Mutation notes on an 80-residue minibinder against a putative HNH endonuclease

The target is a putative HNH endonuclease from Dolichocephalovirinae (the sequence may be one domain of it).

Target sequence: MLRADPAEMRRHVFFRDQGVCAMCKKRWLYLDDAWQADHIEPLFLAFGDLAYWEPENVQVLCTDPCHKQKSADDMRKYGFVLKLTREQKKPQERRRLAERLG

Starting minibinder: NRRKEIADRTVELFGELKSHDMQYYLMMLAMIFAGGKRPLTEKHKKKIFEIGKEDYGFSDAEAKKVVDAITEILSLFNSQ

Modelled complex:
Amino acid sequence: MLRADPAEMRRHVFFRDQGVCAMCKKRWLYLDDAWQADHIEPLFLAFGDLAYWEPENVQVLCTDPCHKQKSADDMRKYGFVLKLTREQKKPQERRRLAERLG
Amino acid sequence: NRRKEIADRTVELFGELKSHDMQYYLMMLAMIFAGGKRPLTEKHKKKIFEIGKEDYGFSDAEAKKVVDAITEILSLFNSQ
Repeated sequence: MLRADPAEMRRHVFFRDQGVCAMCKKRWLYLDDAWQADHIEPLFLAFGDLAYWEPENVQVLCTDPCHKQKSADDMRKYGFVLKLTREQKKPQERRRLAERLG
Repeated sequence: NRRKEIADRTVELFGELKSHDMQYYLMMLAMIFAGGKRPLTEKHKKKIFEIGKEDYGFSDAEAKKVVDAITEILSLFNSQ
């Protein structure tokens, strides 16, 4: 079951990975240093599936430059699908479709 | 990396659709079935086809392409 507590996930991943950035291998000594708990595969591809919140899909990245670079790469690869996801901001339309499908 | 392969193929399936309306419809279907973890039955496939034609004016080929795309997306996520 995915953890719903972002702070708990952040602490878990930091200690699991010993504060080491997955991209540049820099080691961070403290939880409040400049690093991010980054989703390896972006959450928009989860379609609401909470399995994407599992610790295996979370890594330590330096805030700058590694997280910035990974975010830019994600937007390049997946940006149009992310845009489609944001267009689904009226869940009533999706709910009515689901009712018609049975 | 299995998750990366699924993500890449999913994006390809969306990109193979020629119109925004097809992509938008496919996204709703993915949220319903993949996100909702609902099985996709033959009855669902027929309704998806019919609704695509009725609501979005898809041709038979376009509606079939959307049905095939959602079928493959769910196959990818079920193969885990």

All structures and binding effects described here are computer predictions; nothing was measured in a lab.

1. When D8R went into the binder, predicted affinity for the target held about level, so the starting design stayed on as the incumbent. D8 sits in helix 1, where it hydrogen-bonded to the target's Y78. R8 found no steady partner on the target. That hydrogen bond probably counted for little in the prediction.

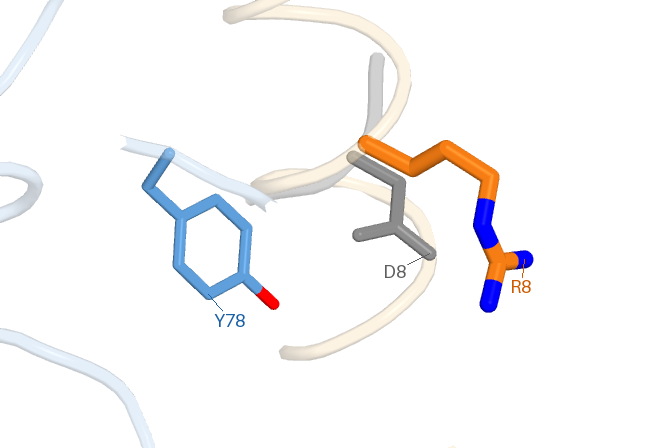
Close-up of D8R by the target's Y78, with the old side chain in gray, the new one in orange and the target in blue. Each close-up shows one of several predicted models, with close polar atoms joined by dashes; the text counts only contacts that most of the models share.

2. One would have expected the K4W/L29R/G35N/Y56V mutant to bind the target far more weakly than the incumbent, which was kept. In the incumbent, K4 (helix 1) sat near the target's like-charged K77, L29 (helix 2) lightly touched L97 and L101, G35 (helix 2) grazed A46, F47 and D49, and Y56 (helix 3) brushed E93. The mutant's modelled pose was too uncertain to read new contacts from. L29R may have hurt by placing a charge near two leucines, but nothing here separates the four mutations.

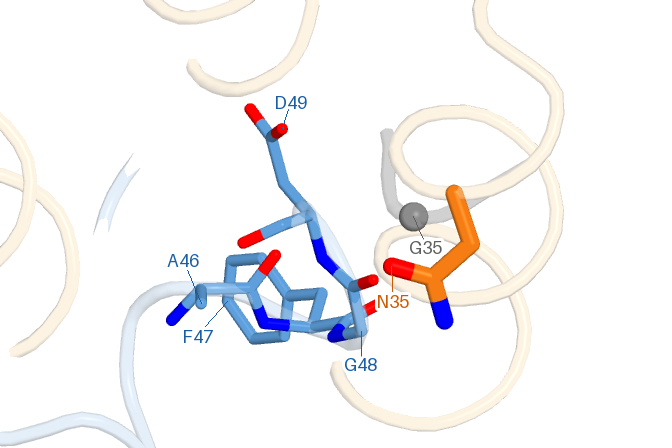
Close-up of G35N, laid onto the earlier design's pose, near the target's A46, F47, G48 and D49.

3. Predicted binding after Q23W was worse than the incumbent's, so the mutation was dropped. Position 23 is in helix 2, and both Q23 and W23 packed against the target's L84. The new ring brought no new partner, while the neighboring Y24 lost its packing on the target's E87. Tryptophan's bulk may simply have been a poor fit here.

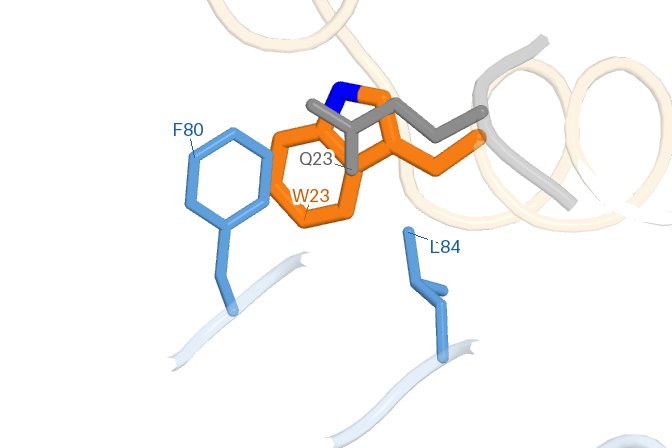
Close-up of Q23W beside the target's F80 and L84.

4. A7N/F77R vs. the incumbent: predicted stronger, and the double mutant became the new incumbent. In helix 1, A7 had packed on the target's L45 and Y78. N7 kept L45 and added hydrogen bonds to E41 and Y52. In helix 4, F77 had packed on the target's F47. R77 still did, and its side chain also hydrogen-bonded to the backbone of L45 and A46. Binder residues R3 and K4 gained packing on Y52 and E41, respectively. The likely benefit was polar side chains meeting polar groups, though the two mutations weren't tested apart.

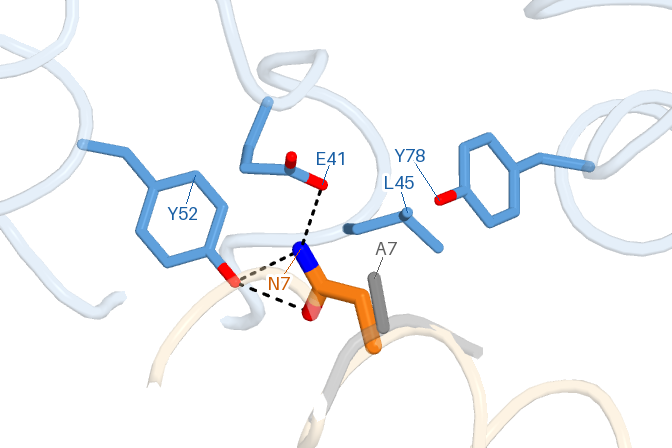
Close-up of A7N with the target's E41, L45, Y52 and Y78.

5. For A30L, the call was a binder likely tighter than the incumbent, and it was carried forward. Residue 30 is in helix 2 and packed on the target's F47 both before and after. Leucine offers that aromatic ring more nonpolar surface than alanine, which probably explains the gain. Elsewhere, the binder's H20 picked up packing on L84 and its E54 formed a salt bridge with R100, while M27 let go of F47.

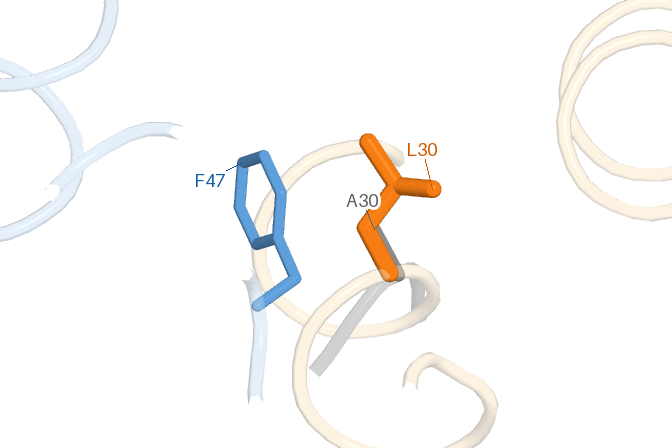
Close-up of A30L against the target's F47.

6. Judged against the incumbent, the M27S mutant's predicted hold on the target was neither firmer nor looser, and the incumbent stayed. M27, in helix 2, had packed on the target's L84 and T85. S27 gave that up for a hydrogen bond to Q88. The binder's M28 gained packing on Q88, while N7 lost its packing on Y78. The new polar contact probably about paid for the lost nonpolar one.

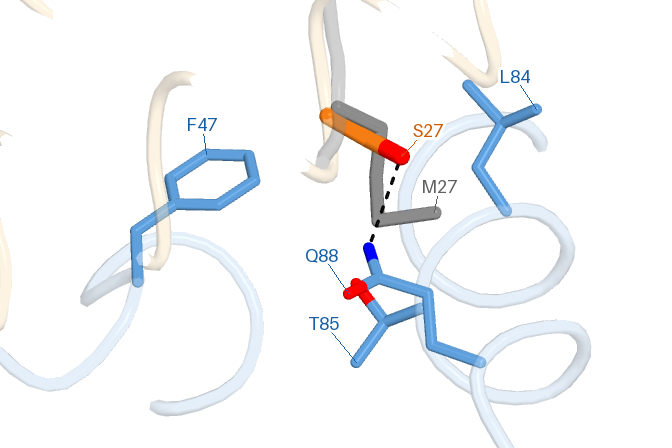
Close-up of M27S near the target's F47, L84, T85 and Q88.

7. With F14M/M27S/A34V/K64Q in the binder, predicted affinity for the target rose, and this mutant took over as the incumbent. In helix 1, F14 had packed on the target's F80 and L84; M14 packed on F47 and F80. In helix 2, S27 hydrogen-bonded to Q88 through both side chain and backbone, and V34 packed on F47 and D49, where A34 had only grazed F47. Residue 64, in helix 4, had no steady target contact either way. M27S alone had come out level, so the gain needed something more. Extra nonpolar surface from V34 is one candidate, but the set doesn't isolate it.

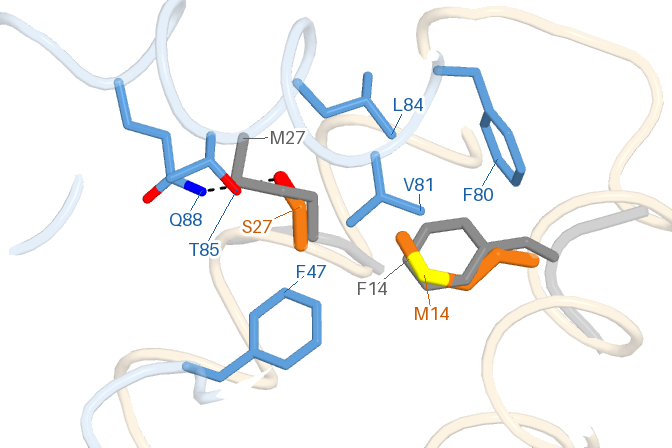
Close-up of M27S and F14M with the target's F47, F80, V81, L84, T85 and Q88.

8. One would have expected the K4I/L30N/R38M/E54K mutant to bind the target more weakly than the incumbent, which was retained. I4 (helix 1) only brushed the target's E41, where K4 had packed on it. N30 (helix 2) still packed on F47. M38, in a loop, lost R38's hydrogen bond to the backbone of G102. In helix 3, E54's salt bridge with R100 gave way to a lysine of like charge, a plausible source of trouble. The binder's R77 also lost a salt bridge with D49. The four mutations can't be ranked.

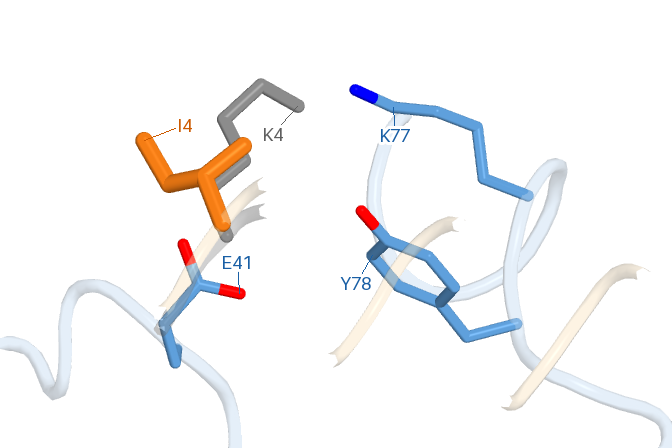
Close-up of K4I around the target's E41, K77 and Y78.

9. Predicted binding after Y25L/H44R was on par with the incumbent's, so nothing was carried forward. L25, in helix 2, packed on the target's L97 just as Y25 had. In helix 3, H44 had packed on L101, whereas R44 hydrogen-bonded to the backbone of G102. The binder's R38 lost its own hydrogen bond to that same backbone. One arginine seems to have replaced another, which would fit a level result.

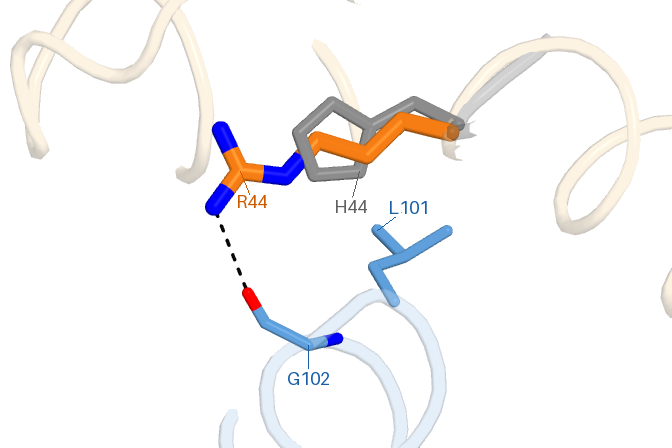
Close-up of H44R by the target's L101 and G102.

10. N7A/S27V/L30A/R77K vs. the incumbent: predicted far weaker, and the incumbent stood. A7 kept only light touches on the target's E41 and L45, without N7's hydrogen bonds to E41 and Y52. V27 packed on L84 and Q88 but lost the hydrogen bonds to Q88. A30 still met F47, with less surface. K77 kept its hydrogen bonds to the L45 backbone and Y52 but lost R77's salt bridge with D49. Losing polar contacts and nonpolar bulk together probably did the damage, in shares that can't be assigned.

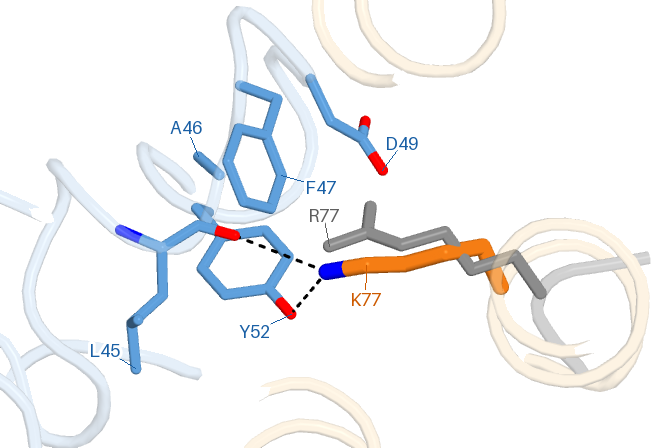
Close-up of R77K near the target's L45, A46, F47, D49 and Y52.

11. For E5A/N7T/R38I/N78R, the call was a binder likely on par with the incumbent, which stayed in place. T7 kept the hydrogen bond to the target's Y52 and packed on E41 and L45, but lost the hydrogen bond to E41. I38 lost the loop's hydrogen bond to the G102 backbone. Residues 5 (helix 1) and 78 (helix 4) had no steady target contact before or after. R77 also lost its hydrogen bonds to Y52 and the L45 backbone. Threonine, small and polar like asparagine, was probably a fair substitute.

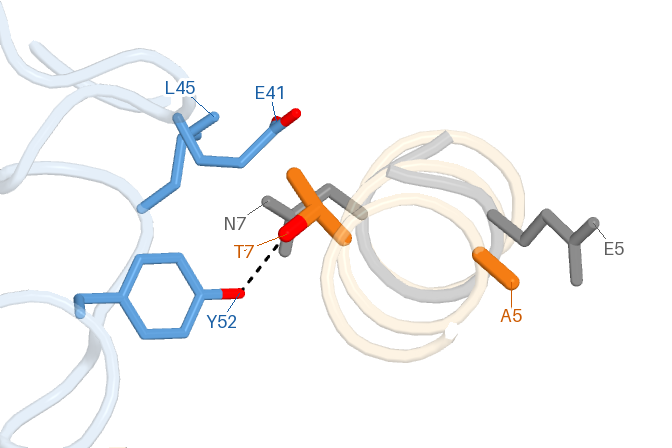
Close-up of N7T and E5A with the target's E41, L45 and Y52.

12. Judged against the incumbent, the E54A mutant's predicted hold on the target was neither firmer nor looser, and the incumbent remained. E54, in helix 3, had formed a salt bridge with the target's R100; A54 made no steady contact. R77 also lost its hydrogen bond to Y52. The binder's D55 also pairs with R100, so E54's charge may have been largely redundant.

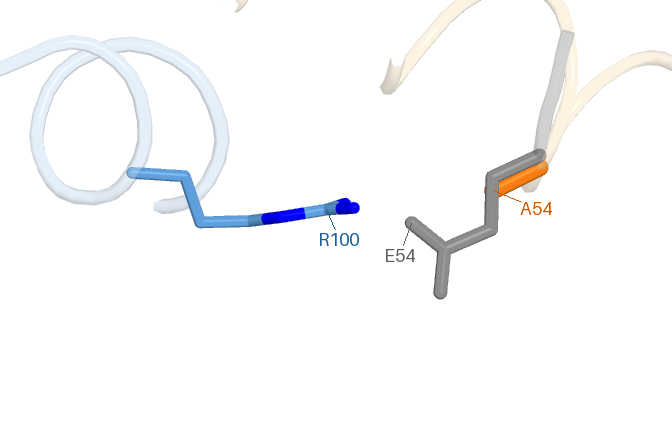
Close-up of E54A beside the target's R100.

13. When D8E/E16Q/Y24R/R38I went into the binder, predicted affinity for the target held, and the incumbent was kept. In helix 2, Y24 had packed on the target's E87, Q88 and E93 and hydrogen-bonded to E93. R24 swapped all that for a salt bridge with E93. E8 only brushed Y78, I38 lost the G102 backbone, and residue 16 (helix 1) touched nothing either way. Arginine's positive charge suits an acidic partner, which may have offset the lost packing.

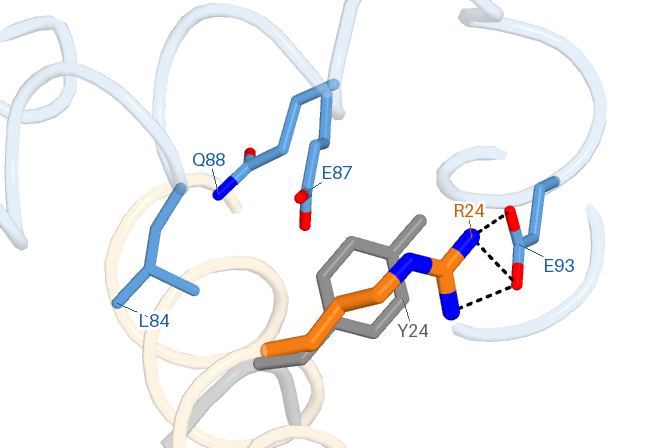
Close-up of Y24R with the target's L84, E87, Q88 and E93.

14. One would have expected the N7D/L30Y mutant to bind the target far more weakly than the incumbent, which stayed. D7 still hydrogen-bonded to the target's Y52 and packed on E41, L45 and Y52, but it put a negative charge close to E41, which is also negative. Y30 still packed on F47. Elsewhere, Q23 lost F80, I51 lost L101 and R77 lost the L45 backbone. Charge repulsion at position 7 is a likely contributor, though L30Y could share the blame.

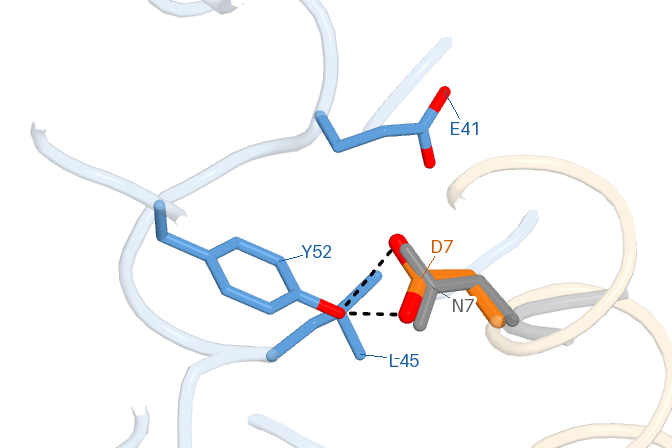
Close-up of N7D near the target's E41, L45 and Y52.

15. Predicted binding after G15D/Q23W/Y24F/Y25Q was far worse than the incumbent's, and the mutant was discarded. W23 packed on the target's F80 and L84, just as Q23 had. F24 lost the hydrogen bond to E93 and only skimmed L84, E87 and E93. Q25 lost contact with L97, and D15 (helix 1), like G15, merely grazed F80. A polar glutamine facing a leucine was probably one of the problems, but the mutations weren't separated.

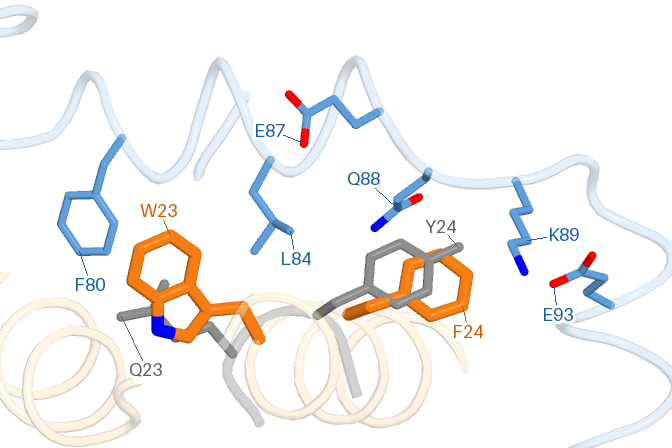
Close-up of Y24F and Q23W around the target's F80, L84, E87, Q88, K89 and E93.

16. S27H/R77S vs. the incumbent: predicted equivalent, so the incumbent held. H27 packed on the target's F47, L84, T85 and Q88 and hydrogen-bonded to T85 and Q88. S77 made no steady contact, giving up R77's salt bridge with D49 and its hydrogen bonds to Y52 and the L45 backbone. Histidine's larger, still polar side chain may have made up for what the arginine had supplied.

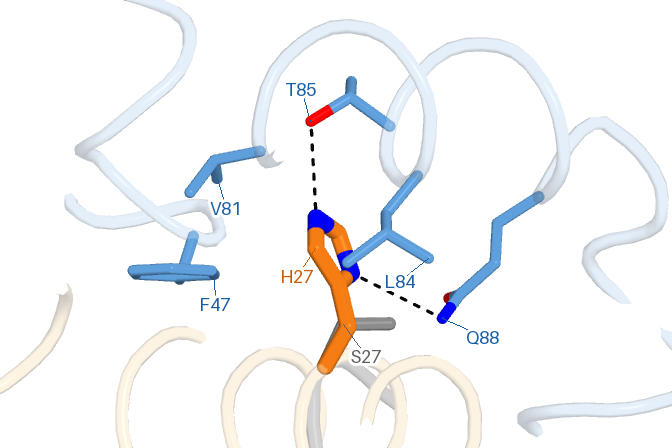
Close-up of S27H with the target's F47, V81, L84, T85 and Q88.

The best design overall was the mutant from paragraph 7, which carried A7N/F14M/M27S/A30L/A34V/K64Q/F77R relative to the start and was predicted to bind far more tightly than it.

Final design: NRRKEINDRTVELMGELKSHDMQYYLSMLLMIFVGGKRPLTEKHKKKIFEIGKEDYGFSDAEAQKVVDAITEILSLRNSQ

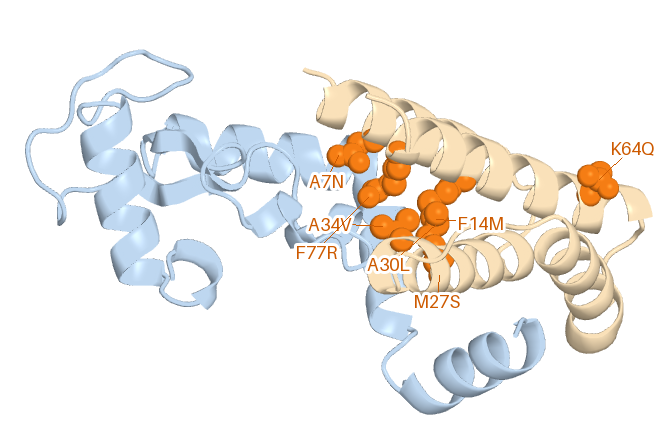
The whole final complex, with the target in pale blue, the binder in pale orange and the side chains that differ from the start as orange spheres.

What does this target want from a binder? The predictions favor a nonpolar helix 2 face against F47, with leucine at position 30 the clearest case, since A30L won alone. Valine at 34 fits the same idea but arrived in a group. Position 7 seems to want a small, neutral, polar residue near E41 and Y52: asparagine or threonine. Alanine and aspartate there appeared only in much weaker groups.

Near L97, position 25 tolerated tyrosine or leucine, while glutamine came with a large loss. Next to E93, tyrosine or arginine at 24 looked acceptable. Position 27 took methionine or serine equally well. Arginine at 77 arrived with a gain, yet serine there was level alongside S27H, so it looks useful rather than essential.

Avoid tryptophan at 23, which was worse alone and again in a group. Be wary of a negative charge near E41 or a positive one near R100. The contacts made by D8 and E54 look expendable, since D8R and E54A were each level alone; R38's does too, less certainly, since R38I was only tested in groups.